The target is a HEAT repeat protein from Actinomycetes, possibly one domain of a longer chain, and the binder is a nanobody.

Target sequence: MALTLENAIIQLSDRASAKRRSAAKRLRKLADETAGPALLHSLQGEIGDRRTWETQYEMIMALGACGYRPAVGFLAELAKQPTDDTALHLALGDSIVRLRSPQEGFAAPLEWCLDRGDPSLVDGALRAVAALRAVLDAGTVDRVLDFLDPLDPYDGLRFWAAVAATEWPGERVHTFLESCVAGPRADVADAAATSLESRYQS

Starting nanobody: EVKLVESGGGLVQPGGSLRLSCAASGSLGYLNTVGWYRQTPGKQRDLVADINYFGSTHYGDSVKGRFTISRDNTKNTVYLQMNSLKPEDTAVYYCYGETWDLVDYWGQGTQVTVSS

The site is mostly helical. It includes the target's basic Lys25, Arg28, Lys29, Arg98 and Arg127, acidic Glu54, Asp187 and Asp190, and hydrophobic groups around Trp53 and Trp160. Numbering is sequential along each chain, without an antibody scheme. Every structure and binding effect here, however plausible, is computed rather than measured. Each design modifies the incumbent, the best nanobody so far.

Problem: Do Gly29Asp, Tyr30Phe and Leu102Val leave binding intact?

Solution: No, they severely impair predicted binding. The variant has no reliable pose, so its contacts are unknown. In CDR1, the binder's Gly29 grazes the target's Phe159, Trp160 and Asp187, and an aspartate there may be repelled by Asp187.

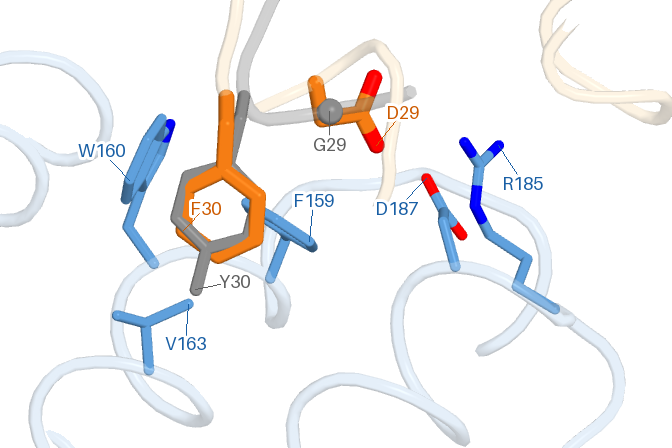
Tyr30Phe and Gly29Asp near the target's Phe159, Trp160 and Asp187, with old side chains gray, new ones orange and target residues blue. Only one of the repeated predictions is pictured each time, with dashes for its possible hydrogen bonds; the text counts only contacts that most of the models share.

Problem: Does the Gly29Leu, Tyr30Ala, Asn52Tyr variant bind more tightly than the incumbent?

Solution: No; predicted binding is far weaker, and the placement is uncertain. Alanine removes the ring that Tyr30 lays against the target's Phe159, Trp160 and Val163. In CDR2, tyrosine replaces an amide that hydrogen-bonds to the target's Glu54. Either loss could matter, as could leucine's bulk.

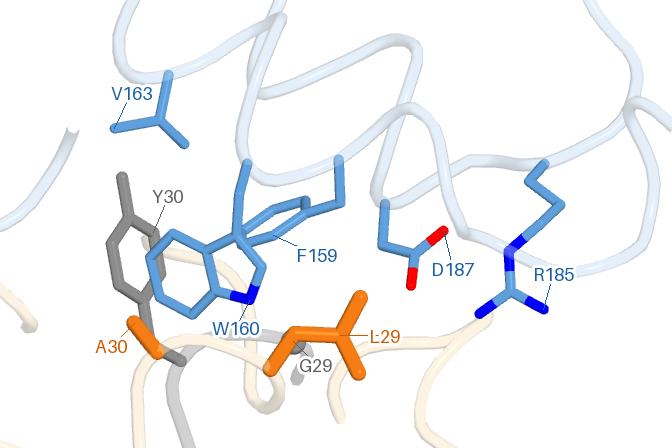
Gly29Leu and Tyr30Ala beside the target's Phe159, Trp160 and Val163.

Problem: What's the binding outcome of Gly29Asp, Asp101Glu and Leu102Gly?

Solution: A large predicted reduction, with no dependable pose. An acid again sits near the target's Asp187, while glycine removes the CDR3 side chain resting on the target's Lys25, Arg28 and Lys29. Glutamate retains the charge that pairs Asp101 with the target's Arg98, making it a less likely cause.

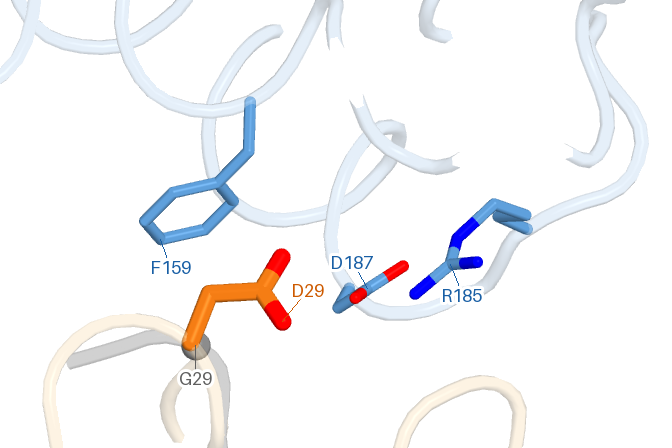
Gly29Asp, laid onto the incumbent's pose, near the target's Phe159, Arg185 and Asp187.

Problem: Do Ser27Val, Phe54Leu and Trp100Ile preserve binding?

Solution: No, modelled binding suffers badly. Valine cannot make Ser27's hydrogen bond to the target's Asp187 backbone. Leu54 keeps the target's Ala87 and Leu90 but loses Trp53, and Ile100 trades the target's Tyr57 for Ala131. The binder's Tyr53 gains contacts, but packing loosens at its Tyr30, Thr74 and Leu102, suggesting a poorer overall fit.

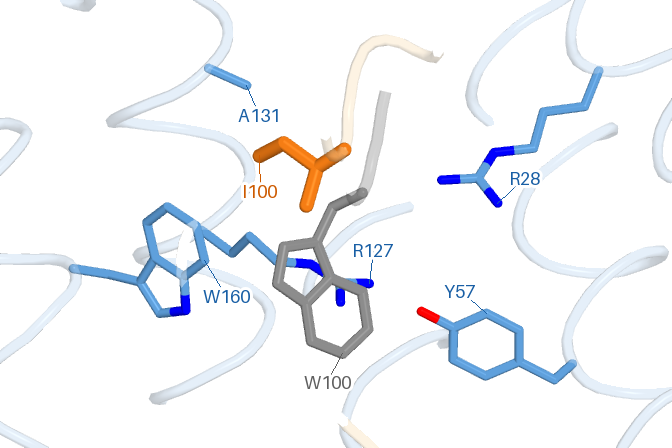
Trp100Ile among the target's Arg28, Tyr57, Arg127, Ala131 and Trp160.

Problem: With Gly29Ser, Thr99Asp and Asp101Glu, does the nanobody bind more tightly?

Solution: No, predicted binding is essentially unchanged, and the incumbent stays. Ser29 lies against the target's Phe159 and hydrogen-bonds to Asp187, but the binder's Ser27 and Asn76 lose bonds to Asp187 and Asp190, perhaps cancelling the gain. Glu101 keeps the salt bridge to the target's Arg98, and position 99 makes no lasting contact either way.

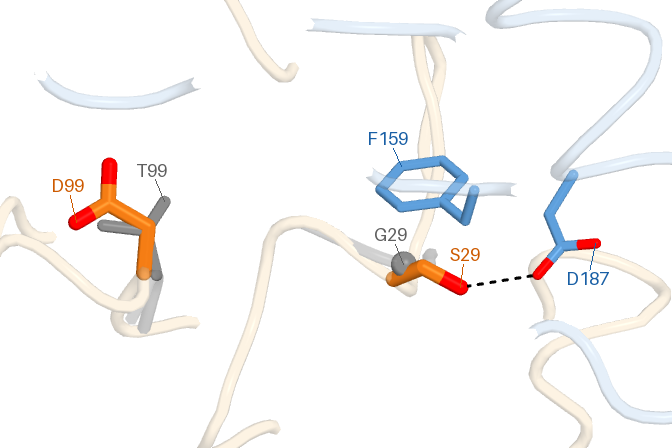
Gly29Ser and Thr99Asp, with the target's Phe159 and Asp187.

Problem: What's the binding outcome of Asn32Gln, Trp100Phe and Leu102Trp?

Solution: A predicted improvement, making this the incumbent. The longer Gln32 reaches the target's Arg28 with a new hydrogen bond. Phe100 keeps the target's Arg127 and Trp160 but releases Arg28 and Tyr57. Trp102 covers the target's Lys25, Arg28 and Lys29, whose long side chains plausibly suit a broad ring. The binder's Asn76 gains a backbone bond to the target's Ala186, while its Glu98 and Asp101 lose their salt bridges. No single substitution can take the credit.

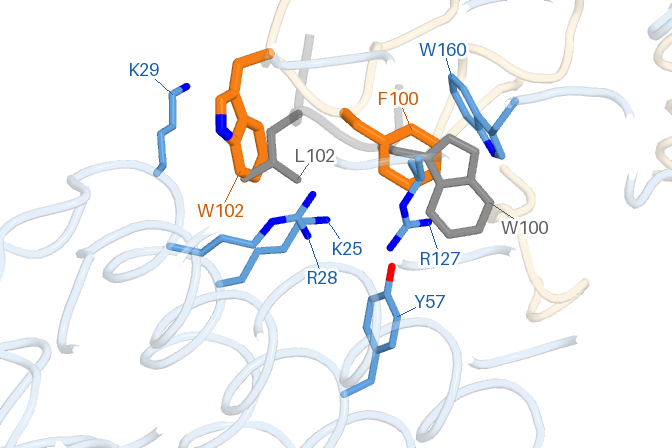
Trp100Phe and Leu102Trp with the target's Lys25, Arg28, Lys29, Arg127 and Trp160.

Problem: Is binding intact after Tyr53Phe and Ser56Asp?

Solution: No, it is predicted to fall sharply, and no convincing pose emerges. The binder's Ser56 hydrogen-bonds to the target's Glu54, so aspartate probably brings like charges together. Phenylalanine keeps the ring that meets the target's Leu90 but drops its hydroxyl.

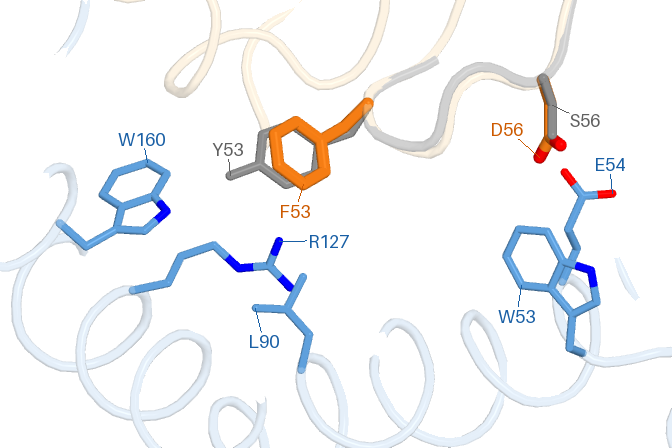
Tyr53Phe and Ser56Asp, laid onto the incumbent's pose, near the target's Trp53, Glu54 and Leu90.

Problem: Does the Gly29Ser, Gln32Phe, Trp102Leu variant bind more tightly than the incumbent?

Solution: No; computed binding is weaker. Phe32 gives up the hydrogen bond to the target's Arg28 and leans on Tyr57, while Leu102 offers the basic patch less surface. Ser29 bonds to the target's Asp187, but the binder's Ser27 and Asn76 lose bonds to the target's backbone. The salt bridges from the binder's Glu98 and Asp101 return, apparently without making up the difference.

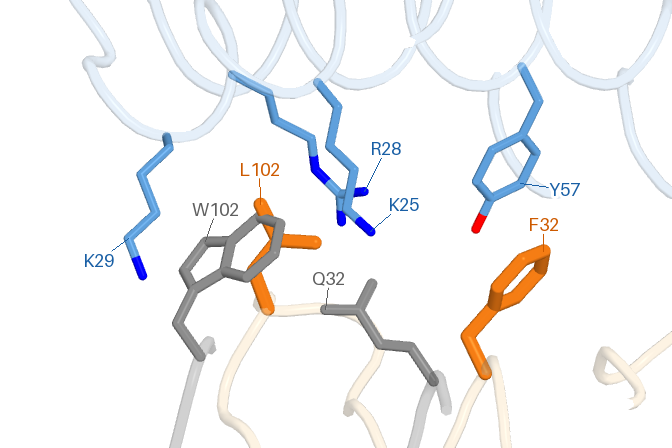
Trp102Leu and Gln32Phe with the target's Lys25, Arg28, Lys29 and Tyr57.

Problem: What do Thr33Glu, Tyr53Glu and Phe100Lys do to binding?

Solution: They bring a large predicted reduction, and the pose is unresolved. Charges replace two rings, one touching the target's Leu90 and the other its Arg127 and Trp160. Lysine may also be repelled by that arginine. Thr33 has no regular contact to lose.

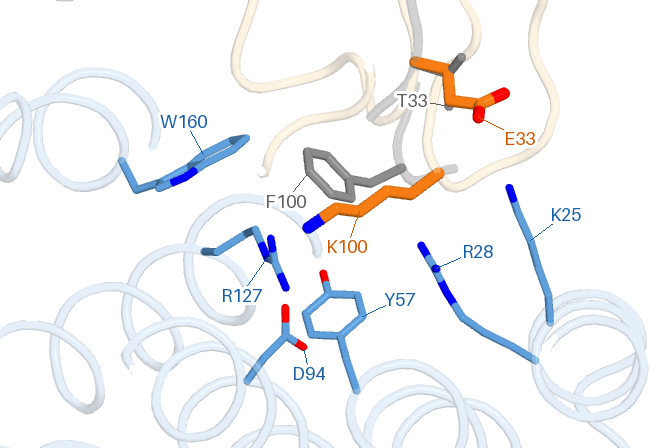
Phe100Lys and Thr33Glu, laid onto the incumbent's pose, with the target's Lys25, Arg127 and Trp160.

Problem: Do Ser27Tyr, Gly29Asp and Phe54Leu leave binding intact?

Solution: No, they greatly impair predicted binding, leaving no trustworthy pose. Tyrosine may crowd the spot where Ser27 bonds to the target's Asp187 backbone, and Asp29 again adds an acid nearby. Leucine probably covers the target's Trp53, Tyr57, Ala87 and Leu90 less fully than phenylalanine.

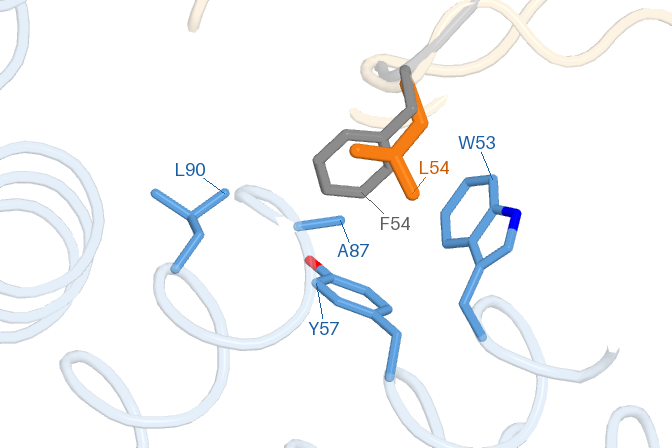
Phe54Leu, laid onto the incumbent's pose, among the target's Trp53, Tyr57, Ala87 and Leu90.

Problem: Do Tyr30Phe and Asp101Glu make the nanobody bind more tightly?

Solution: Yes, it is predicted to bind more tightly and becomes the incumbent. Phe30 keeps the target's Phe159, Trp160 and Val163, so this greasy patch seems not to need a hydroxyl. Glu101, one carbon longer, restores the salt bridge to the target's Arg98, and the binder's Asn52 bonds to the target's Glu54. Both substitutions appeared in earlier losing designs, where their companions may have been responsible.

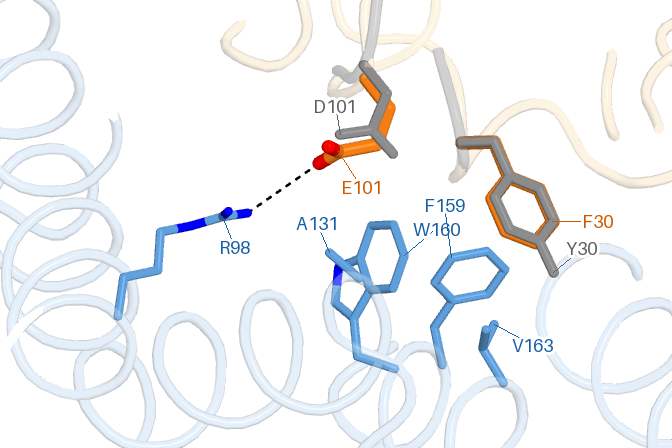
Tyr30Phe and Asp101Glu with the target's Arg98, Phe159, Trp160 and Val163.

Problem: What's the binding outcome of Gln32Met, Phe54Leu and Phe100Tyr?

Solution: A steep predicted reduction, without a settled pose. Methionine lacks the amide that bonds to the target's Arg28, and leucine again removes the ring beside the target's Trp53. Tyr100 adds a hydroxyl near the target's Arg127 and Trp160, with unknown effect.

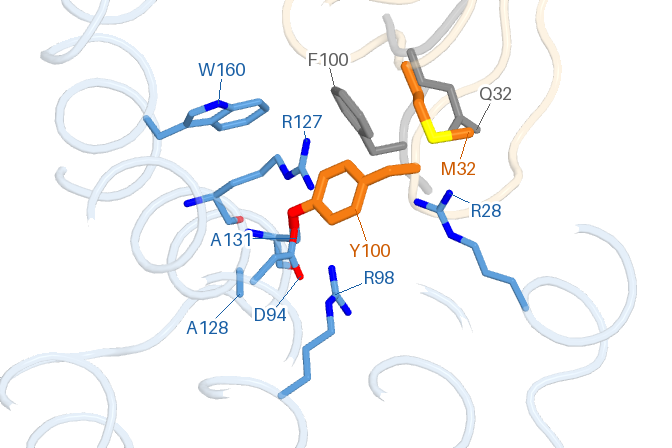
Phe100Tyr and Gln32Met with the target's Arg28, Arg127 and Trp160.

Problem: Does binding survive Phe30Leu, Gln32Phe and Ser56Gly?

Solution: It is expected to be much weaker, and the variant cannot be placed reliably. The substitutions remove the ring against the target's Phe159 and Trp160, plus the side chains that hydrogen-bond to its Arg28 and Glu54. Their individual costs cannot be separated.

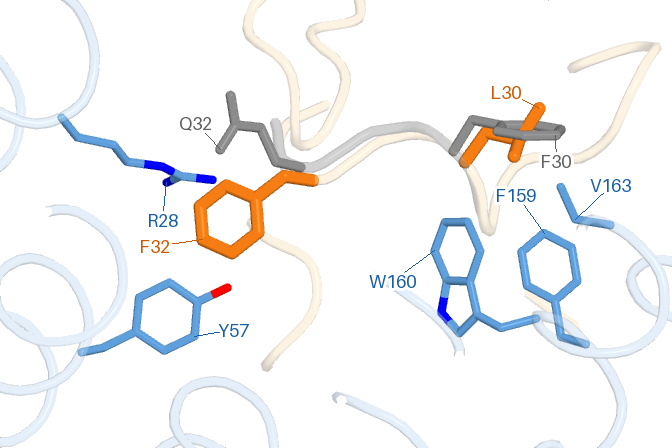
Phe30Leu and Gln32Phe with the target's Arg28, Tyr57, Phe159 and Trp160.

Problem: Does the Ser56Arg, Glu101Trp, Trp102Gln variant bind more tightly than the incumbent?

Solution: No; modelled binding is far weaker. Arg56 forms a salt bridge with the target's Glu54, while Trp101 abandons the one with the target's Arg98 to touch Ala131 and Trp160. Gln102 loses the target's Lys25 but bonds to its Lys29 backbone, and Phe100's backbone bonds to its Arg28. The lost charge pair and ring may matter, but the contacts do not explain so large a drop.

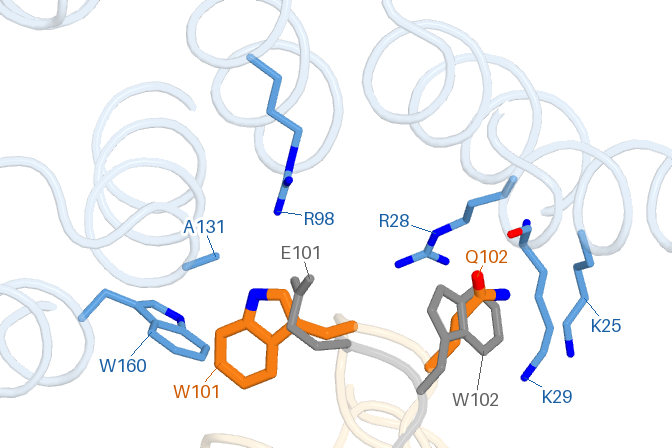
Trp102Gln and Glu101Trp with the target's Lys25, Lys29, Arg98 and Trp160.

Problem: How do Phe54Tyr and Ser56His affect binding?

Solution: A large reduction is predicted, with no credible pose. Tyrosine brings a hydroxyl to the hydrophobic patch around the target's Trp53 and Ala87, and histidine is bulkier than the serine that meets the target's Glu54. Either may fit poorly.

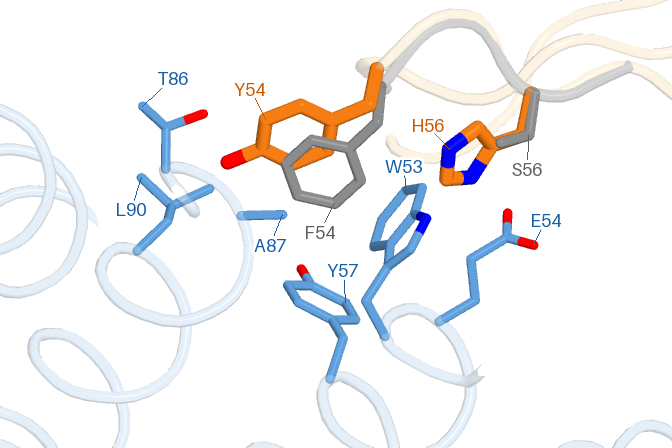
Phe54Tyr and Ser56His, laid onto the incumbent's pose, near the target's Trp53, Glu54 and Ala87.

Problem: Do Gly29Ser, Thr33Asp and His58Asn leave binding intact?

Solution: Yes, they improve predicted binding and are carried forward. Ser29 meets the target's Phe159 and hydrogen-bonds to Asp187, this time with Ser27 keeping its own bond. Asp33 turns a glancing contact with the target's Lys25 into a salt bridge, while position 58 has no steady partner before or after. Serine at 29 brought no gain in earlier combinations, so the benefit may depend on its companions.

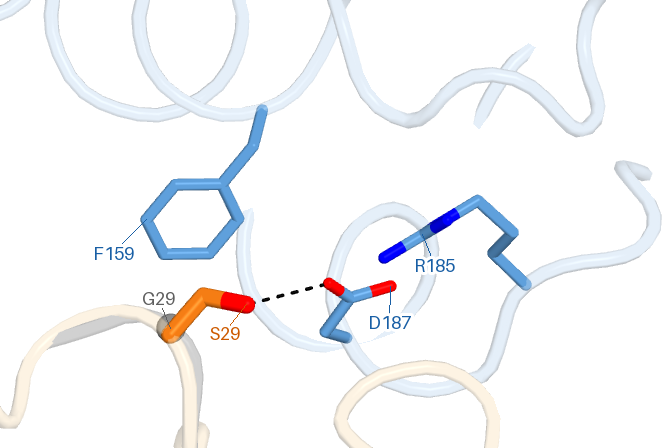
Gly29Ser beside the target's Phe159, Arg185 and Asp187.

This design is the best overall, with a confidently modelled interface and far better predicted binding than the start. It carries Gly29Ser, Tyr30Phe, Asn32Gln, Thr33Asp, His58Asn, Trp100Phe, Asp101Glu and Leu102Trp.

Final nanobody: EVKLVESGGGLVQPGGSLRLSCAASGSLSFLQDVGWYRQTPGKQRDLVADINYFGSTNYGDSVKGRFTISRDNTKNTVYLQMNSLKPEDTAVYYCYGETFEWVDYWGQGTQVTVSS

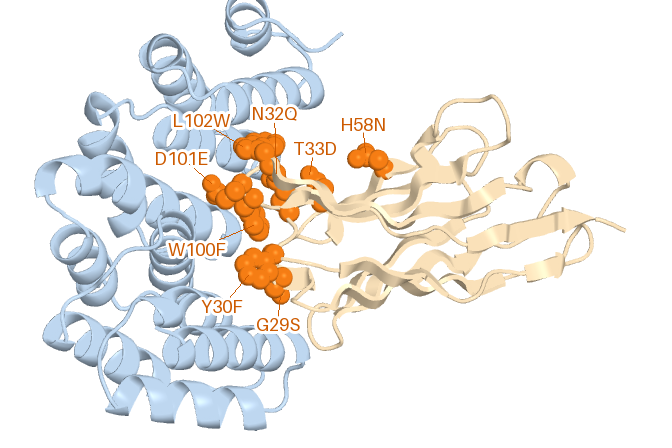
The final complex, with the target pale blue, the binder pale orange and side chains that differ from the start as orange spheres.

The predictions favor aromatic rings at the core of the interface: Phe30 on the target's Phe159, Trp160 and Val163; Tyr53 and Phe54 on its Leu90 and Trp53 patch; Phe100 on its Arg127 and Trp160; and Trp102 across its Lys25, Arg28 and Lys29. Around these they favor serines at 27, 29 and 56 facing the target's Asp187 and Glu54, glutamine at 32 for its Arg28, and acids at 33 and 101 for its Lys25 and Arg98. The framework's Thr74 and Asn76 hold the target's stretch from Arg185 to Asp190.

Although no substitution is tested alone, the predictions argue against acids facing the target's acids, aliphatic or charged replacements for the rings, and replacing Ser56. A new salt bridge is no guarantee of better predicted binding when other contacts are given up.